# Sequence changes in a nanobody against a DUF4224 domain-containing protein

The target is a DUF4224 domain-containing protein from Xanthomonadaceae.

Target sequence: MSTFTLTQTEVEELTGTPRAKLQLAWMVQYGIPAVMGRDGKVKVLRAAVEAKMMPGKGRVASGKTGPDLSQLKKAS

Starting nanobody (VHH) binder, numbered sequentially along the chain: EVQLVESGGGLVQPGRSLTLSCAASGFTDTIIIMGWYRQAPGKQRELVAAILSSVTYYADSVKGRFTISRDNAKNSIYLQMNSLRPEDTALYYCAAKSLGSTKMYWGQGTQVTVSS

The predicted pose of the binder on its target:
């Protein structure tokens, strides 16, 4: 099911519009590399979208859960 | 205010399945990335799976075993965890952010323990 580029359905759902020029503009707005193909459809690498998602590697975020203190306190 | 509420954790035997749920509320942006992180004792928190619209990402250690899904009507995500292994034992956190933002929101965590 996973493809190298996003499917047209995935692009439409992500951008909220079926219109290719607006889809491309949306990608530019969020810094996602994309091109208009010769078939008039937006092409975007799946990896480019994944890079915009969440930090992937062991990074401790600010918030309610601390790295060391949570290990000293057992979850209730 | 933004709130993330996890549920579904528990104690299960190796090879069994669990489904985690996370309900989100309070976001003002329409483009929200949601996902699951986990933290085992003595280890750094790691990304397990994430979803943006219908685009999904999985850590290599869980590919083929875990599935993330989203119910837009309930503003909720789910993590179906199959073929659980002892090394999946961790506190699992729901996380969310708006696309284009660096601010992460976190739930309180739900414990998953896989043990004989």
């Amino acid at each position: 099911m996973s493809t190298f580029t996003l499917t047209q359905t995935e692009v439409e759902e992500l951008t909220g519009t079926p219109r290719a020029k607006l889809q491309l503009a949306w990608m530019v707005q969020y810094g996602i590399p994309a091109v208009m193909g010769r078939d008039g459809k937006v092409k975007v690498l799946r990896a480019a979208v994944e890079a915009k998602m969440m930090p992937g590697k062991g990074r401790v975020a600010s918030g309610k859960t601390g790295p060391d203190l949570s290990q000293l306190k057992k979850a209730s | 205010e933004v709130q993330l509420v996890e549920s579904g954790g528990g104690l299960v035997q190796p090879g069994r399945s669990l489904t985690l749920s996370c309900a989100a509320s309070g976001f003002t942006d329409t483009i929200i990335i949601m996902g699951w992180y986990r933290q085992a004792p003595g280890k750094q928190r790691e990304l397990v799976a994430a979803i943006l619209s219908s685009v999904t990402y999985y850590a290599d250690s869980v590919k083929g075993r875990f599935t993330i899904s989203r119910d837009n009507a309930k503003n909720s995500i789910y993590l179906q965890m199959n073929s659980l292994r002892p090394e999946d034992t961790a506190l699992y956190y729901c996380a969310a952010k708006s696309l284009g933002s660096t601010k992460m929101y976190w739930g309180q965590g739900t414990q998953v323990t896989v043990s004989s």

All structures and binding effects described here are computed and would need to be confirmed by experiment.

## Trial 1: V55I

On a first assessment, V55I is predicted to help binding. In the binder's CDR2, Val55 rests against target Leu6, Val49 and Met53. Isoleucine, one carbon larger, trades Met53 for target Leu14 as the pose shifts, and may suit this nonpolar patch better in the present context. The variant becomes the working design.

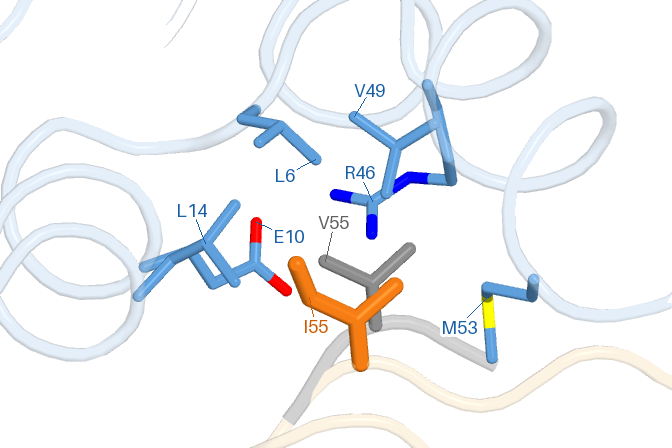
V55I, with the old side chain gray, the new one orange and target residues, including Leu6, Leu14, Val49 and Met53, blue. Here and below, any dashes link polar atoms that lie close in one sampled model; only those that persist from model to model count as bonds in the text.

## Trial 2: S53Y

Compared with the working design, the S53Y variant is predicted to bind more weakly. CDR2 Ser53 lies against target Leu14, and tyrosine also reaches Glu13. Binder Ser54 gains a backbone hydrogen bond to target Glu13, while binder Lys97 and Leu99 engage target Lys52. These added contacts do not explain the decline, and serine stays.

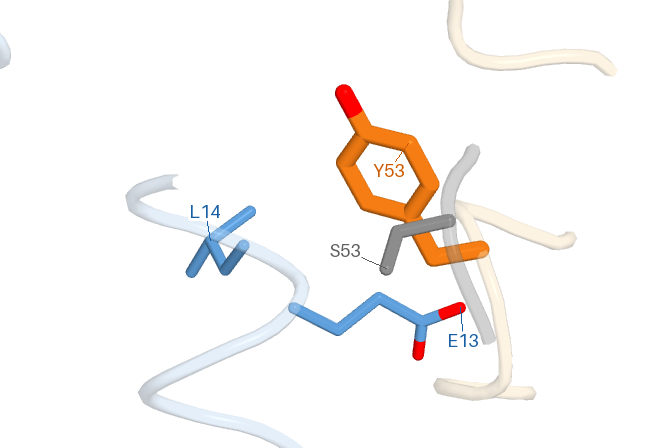
S53Y beside target Glu13 and Leu14.

## Trial 3: D29S, T30S and T102D

Together, the D29S, T30S and T102D substitutions enhance predicted affinity. Binder positions 29 and 30 in CDR1 and 102 in CDR3 make no persistent contact with the target before or after. An indirect effect on loop shape or charge distribution is possible, but no single change can be credited. All three are carried forward.

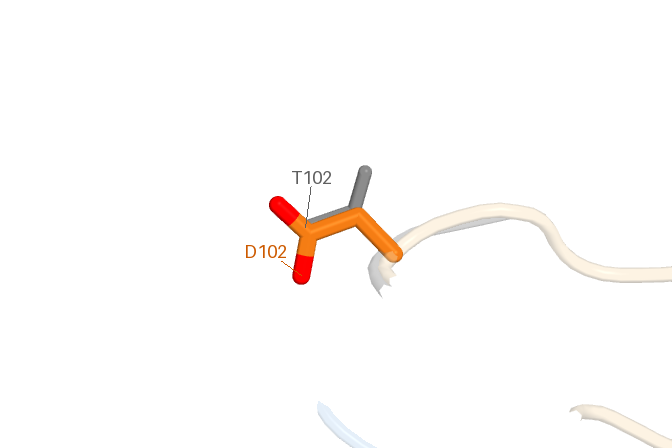
T102D, with the old binder overlaid on the new pose and no target residue near enough to draw.

## Trial 4: I31N

I31N leaves modelled binding about unchanged. CDR1 Ile31 sits against the aromatic rings of target Trp26 and Tyr30, whereas asparagine hydrogen-bonds to Tyr30 in a shifted pose. The polar interaction may roughly offset the lost packing. The working design retains Ile31.

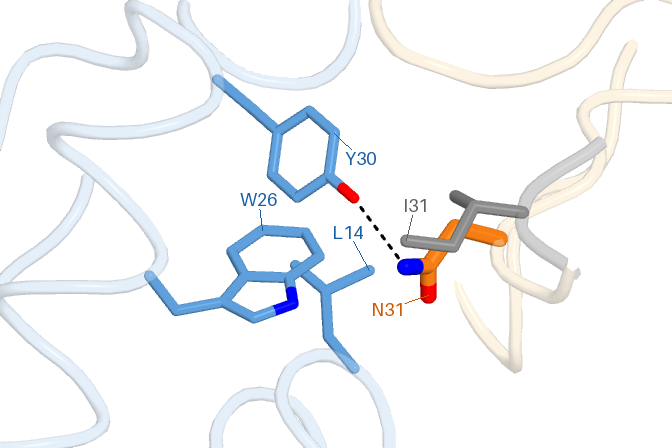
I31N near target Leu14, Trp26 and Tyr30.

## Trial 5: I31N, I55V and K97R

With I31N, I55V and K97R, the binder is expected to hold the target more tightly. Binder Asn31 touches target Trp26 and hydrogen-bonds to Tyr30, and the restored Val55 keeps the contacts with target Leu6 and Val49. In CDR3, Lys97 leans on target Pro55, whereas arginine hydrogen-bonds to the backbone of target Lys52. As the pose shifts, binder Tyr57 meets target Met54, and binder Ile33 and Met104 leave it.

Arginine's guanidinium group suits backbone carbonyls, making K97R a plausible contributor, although its effect is not isolated. All three changes are kept.

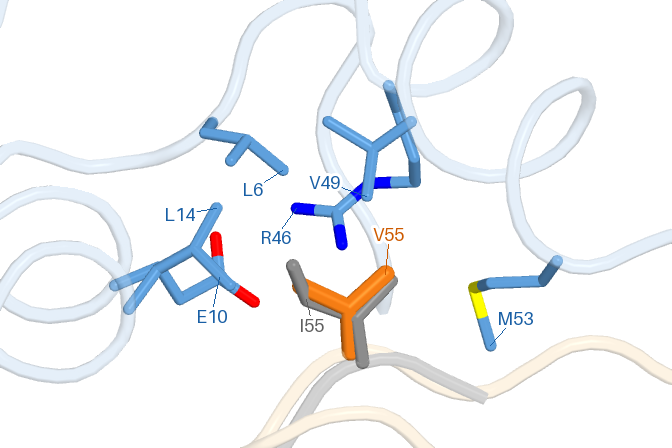
I55V among target residues including Leu6, Leu14, Val49 and Met53.

## Trial 6: I33L

Swapping in I33L yields a weaker predicted binder. Both side chains at this CDR1 position contact target Met53, and binder Val55 now reaches that residue too, so the contacts offer no clear cause. Isoleucine branches closer to the backbone and may fit the local space better. Ile33 remains.

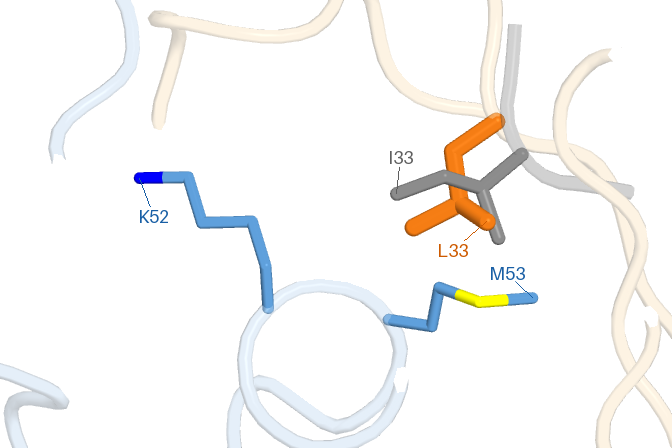
I33L beside target Lys52 and Met53.

## Trial 7: A50V

A50V appears to help binding in the prediction. CDR2 Ala50 already touches target Met53, and valine offers that flexible, nonpolar side chain more surface. The pose adjusts, with binder Val55 gaining contact with target Met53 and binder Arg97 hydrogen-bonding to its backbone. A closer fit around this methionine may explain the gain, and Val50 joins the working design.

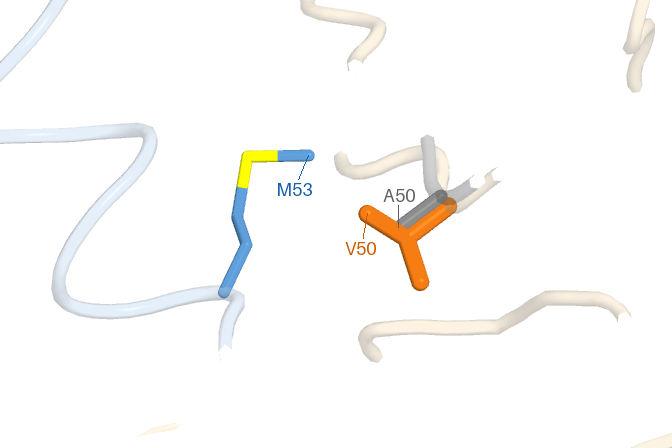
A50V against target Met53.

## Trial 8: V50L, V55M and G100F

Relative to the working design, the variant with V50L, V55M and G100F is predicted to bind far more weakly. Binder Leu50 reaches target Met54 as well as Met53, and binder Met55 keeps valine's partners. CDR3 Gly100 only grazes target Tyr30, while phenylalanine lies against Gln29 and Tyr30. The combined bulk may force the accompanying shift in pose, but the cause is not isolated. None of the changes is kept.

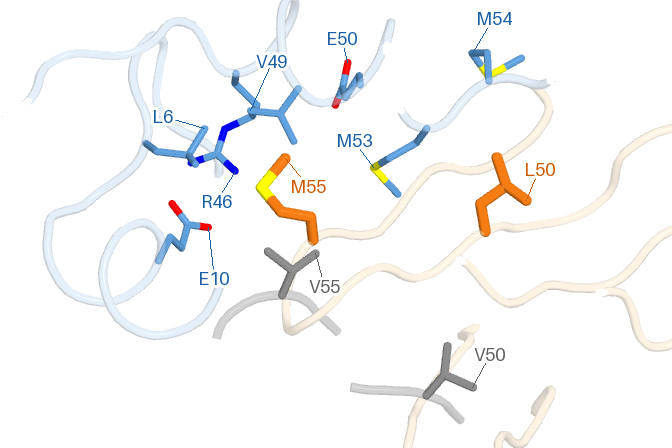
V55M and V50L with target residues including Leu6, Val49, Met53 and Met54.

## Trial 9: I51L, Y57R and L99F

The I51L, Y57R and L99F substitutions sharply reduce computed affinity. In CDR2, position 51 stays at the fringe of target Met53, while Arg57 preserves tyrosine's contacts with target Glu50 and Met54 and adds a hydrogen bond to the Glu50 backbone. CDR3 Leu99 rests on target Trp26 and Tyr30, and phenylalanine extends to Ile32 and Lys52 as well.

The pose moves, and binder Asn31 loses its hydrogen bond to target Tyr30. The new contacts may come at the expense of the overall fit. The working design is unchanged.

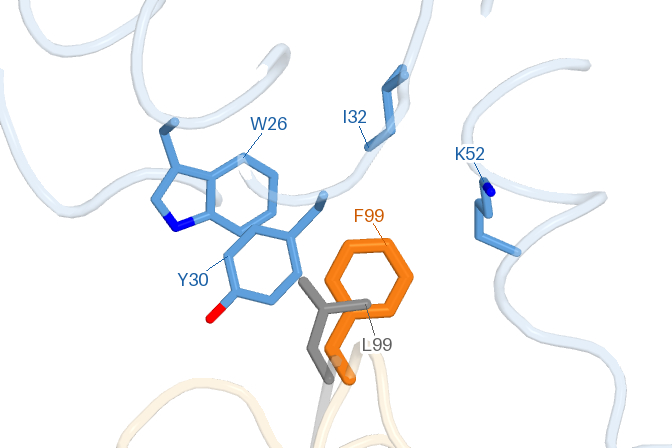
L99F near target Trp26, Tyr30, Ile32 and Lys52, with the old binder overlaid on the new pose.

## Trial 10: V55I

V55I now leaves predicted binding essentially unchanged. Isoleucine keeps valine's contacts with target Leu6, Val49 and Met53 and adds Leu14 in a shifted pose. The contrast with trial 1 suggests that the value of the extra carbon depends on the rest of the binder. Val55 stays.

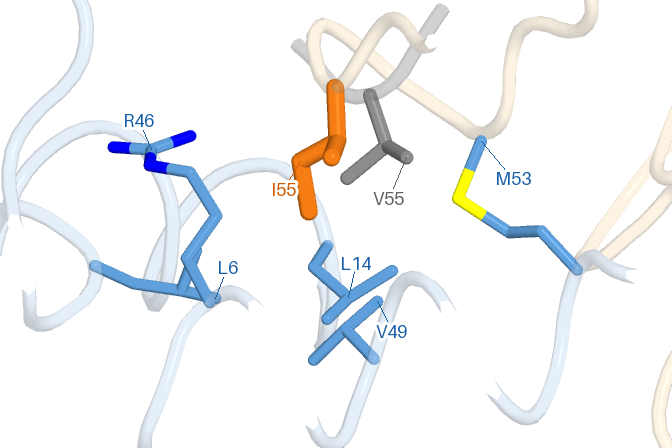
V55I among target Leu6, Leu14, Arg46, Val49 and Met53.

## Trial 11: V50L, T56R and G100M

With V50L, T56R and G100M, the nanobody is expected to bind much as before. Binder Leu50 again adds target Met54 to its Met53 contact. CDR2 Thr56 skims target Glu50 and Met53, and arginine skims only Glu50. Binder Met100 settles against target Tyr30, which glycine hardly reaches, and binder Leu99 gains target Lys52.

Leu50 is tolerated here, which points to V55M, G100F or the combination as the difficulty in trial 8. The changes are not adopted.

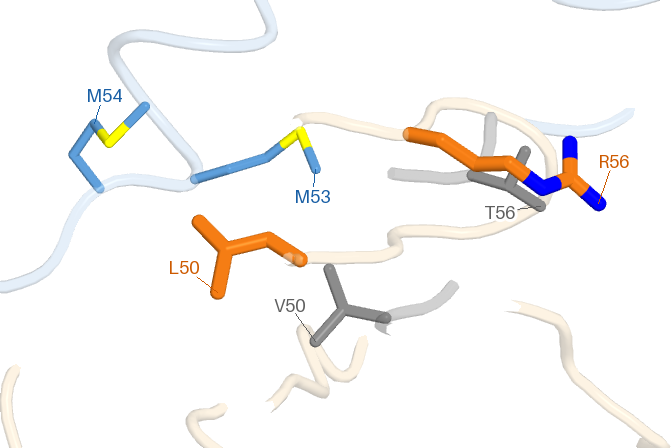
V50L and T56R near target Met53 and Met54.

## Trial 12: Y57R, L99V and G100I

Introducing Y57R, L99V and G100I makes a much weaker predicted binder. Binder position 57 keeps target Glu50 but loses Met54, and position 99 keeps target Tyr30 but loses Trp26. Binder Ile100 contacts Tyr30 more fully than glycine does. The pose shifts, and binder Arg97 loses its bond to the target Met53 backbone. These losses plausibly add up, and the variant is set aside.

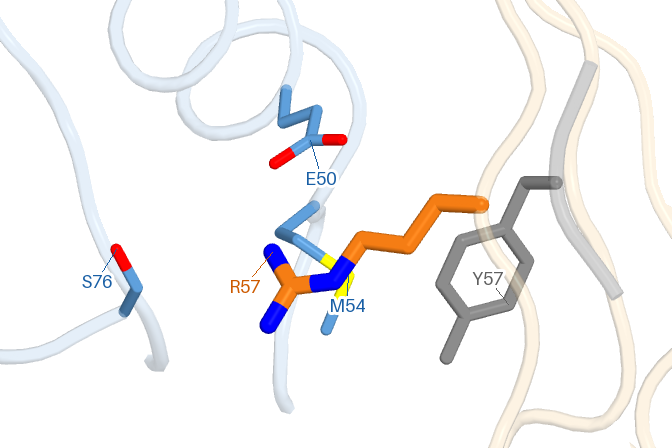
Y57R with target Glu50, Met54 and Ser76.

## Trial 13: N31S, R97G and G100A

N31S, R97G and G100A together appear to hurt modelled binding severely. In the working design, Asn31 engages target Trp26 and Tyr30, Arg97 hydrogen-bonds to the backbone of target Lys52, Met53 and Met54, and Gly100 brushes target Tyr30. The variant cannot be placed reliably, so its contacts are unknown. Removal of the arginine side chain is a plausible but unproven cause. All three changes are dropped.

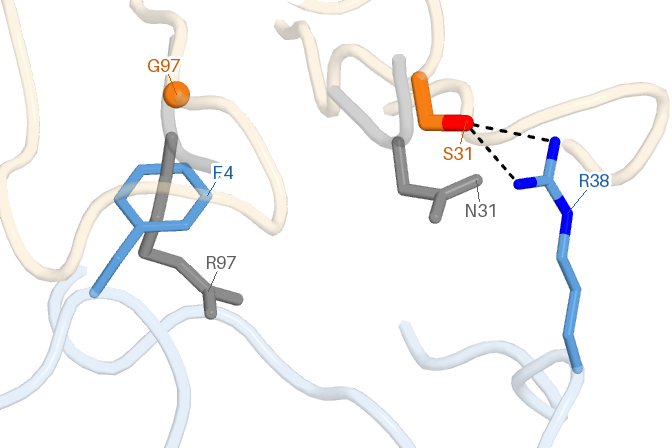
R97G and N31S with target Phe4 and Arg38, the old binder overlaid on the new pose.

## Trial 14: N31I, I51M and L99F

Against the working design, the variant carrying N31I, I51M and L99F is computed to bind far more weakly. Binder Ile31 contacts target Trp26 and Tyr30 without asparagine's hydrogen bond, and position 51 still scarcely meets target Met53. Binder Phe99 again adds target Ile32 and Lys52 in a shifted pose.

Trials 9 and 14 share L99F, suggesting that the ring fits poorly, but both also alter position 51 and lose the bond to target Tyr30. The working design stands.

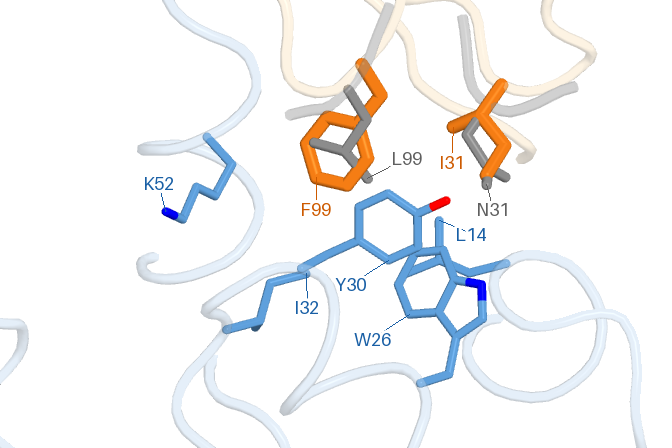
L99F and N31I near target Leu14, Trp26, Tyr30, Ile32 and Lys52.

## Trial 15: L99A

The L99A substitution greatly reduces predicted affinity. Binder Leu99 spans target Trp26 and Tyr30, and with alanine no dependable pose emerges. Because this change is made alone, it supports the inference that leucine's nonpolar contact with these rings anchors the interface. Leu99 is retained.

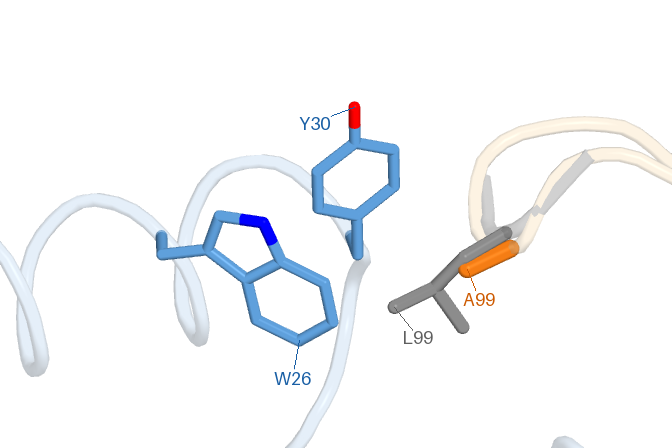
L99A beside target Trp26 and Tyr30, with the old binder overlaid on the new pose.

## Trial 16: I33W, V55Y and Y57R

Combining I33W, V55Y and Y57R drastically weakens computed binding. In the working design, Ile33 touches target Met53, Val55 meets target Leu6, Val49 and Met53, and Tyr57 covers target Glu50 and Met54. The variant has no trustworthy pose to compare. Large rings may crowd the Met53 region, and arginine may replace tyrosine poorly. The changes are discarded.

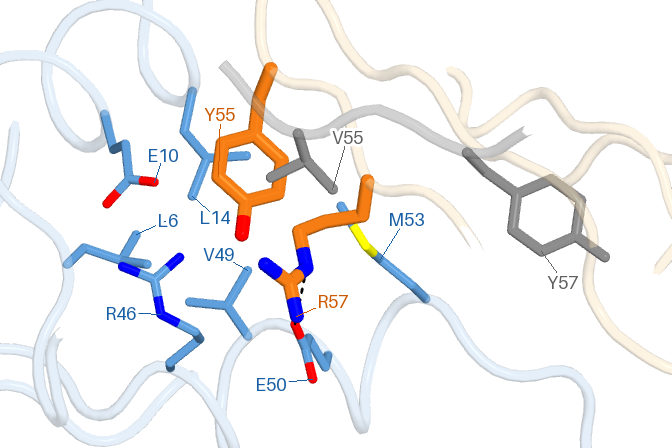
V55Y and Y57R with target residues including Leu6, Leu14, Val49, Glu50 and Met53.

## Final design: D29S, T30S, I31N, A50V, K97R and T102D

The best design overall is the one reached in trial 7. It is predicted to bind far better than the starting nanobody, and its interface is modelled with confidence.

Final sequence: EVQLVESGGGLVQPGRSLTLSCAASGFTSSNIIMGWYRQAPGKQRELVAVILSSVTYYADSVKGRFTISRDNAKNSIYLQMNSLRPEDTALYYCAARSLGSDKMYWGQGTQVTVSS

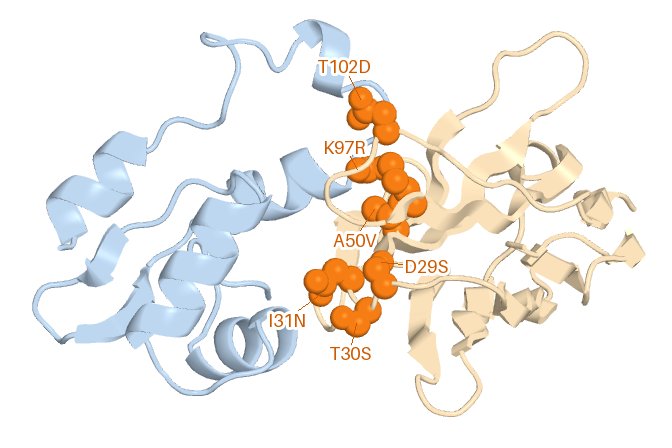
The final complex, with the target pale blue, the binder pale orange and side chains that differ from the start as orange spheres.

## What the predictions favor

The predictions favor compact, branched, nonpolar side chains around target Met53: binder Ile33, Val50, and valine or isoleucine at position 55, which also meets target Leu6 and Val49. Binder Leu52 bridges target Leu14 and Met53, and binder Tyr57 and framework Tyr37 cover target Met54 and Pro55, respectively. At target Trp26 and Tyr30, binder Leu99 has the clearest support, while position 31 accepts asparagine or isoleucine.

The favored polar contacts run from binder Arg97 to the target backbone at Lys52 through Met54, and from binder Ser53 and Ser54 to the region of target Glu13.

The predictions argue directly against alanine at binder position 99, leucine at 33 and tyrosine at 53. L99F, L99V, Y57R, R97G and bulkier residues at 33 or 55 also warrant caution, although the evidence comes only from combined changes. Extra contacts often bring no predicted gain, so a close fit that preserves the existing packing and hydrogen bonds appears to matter more than side-chain size.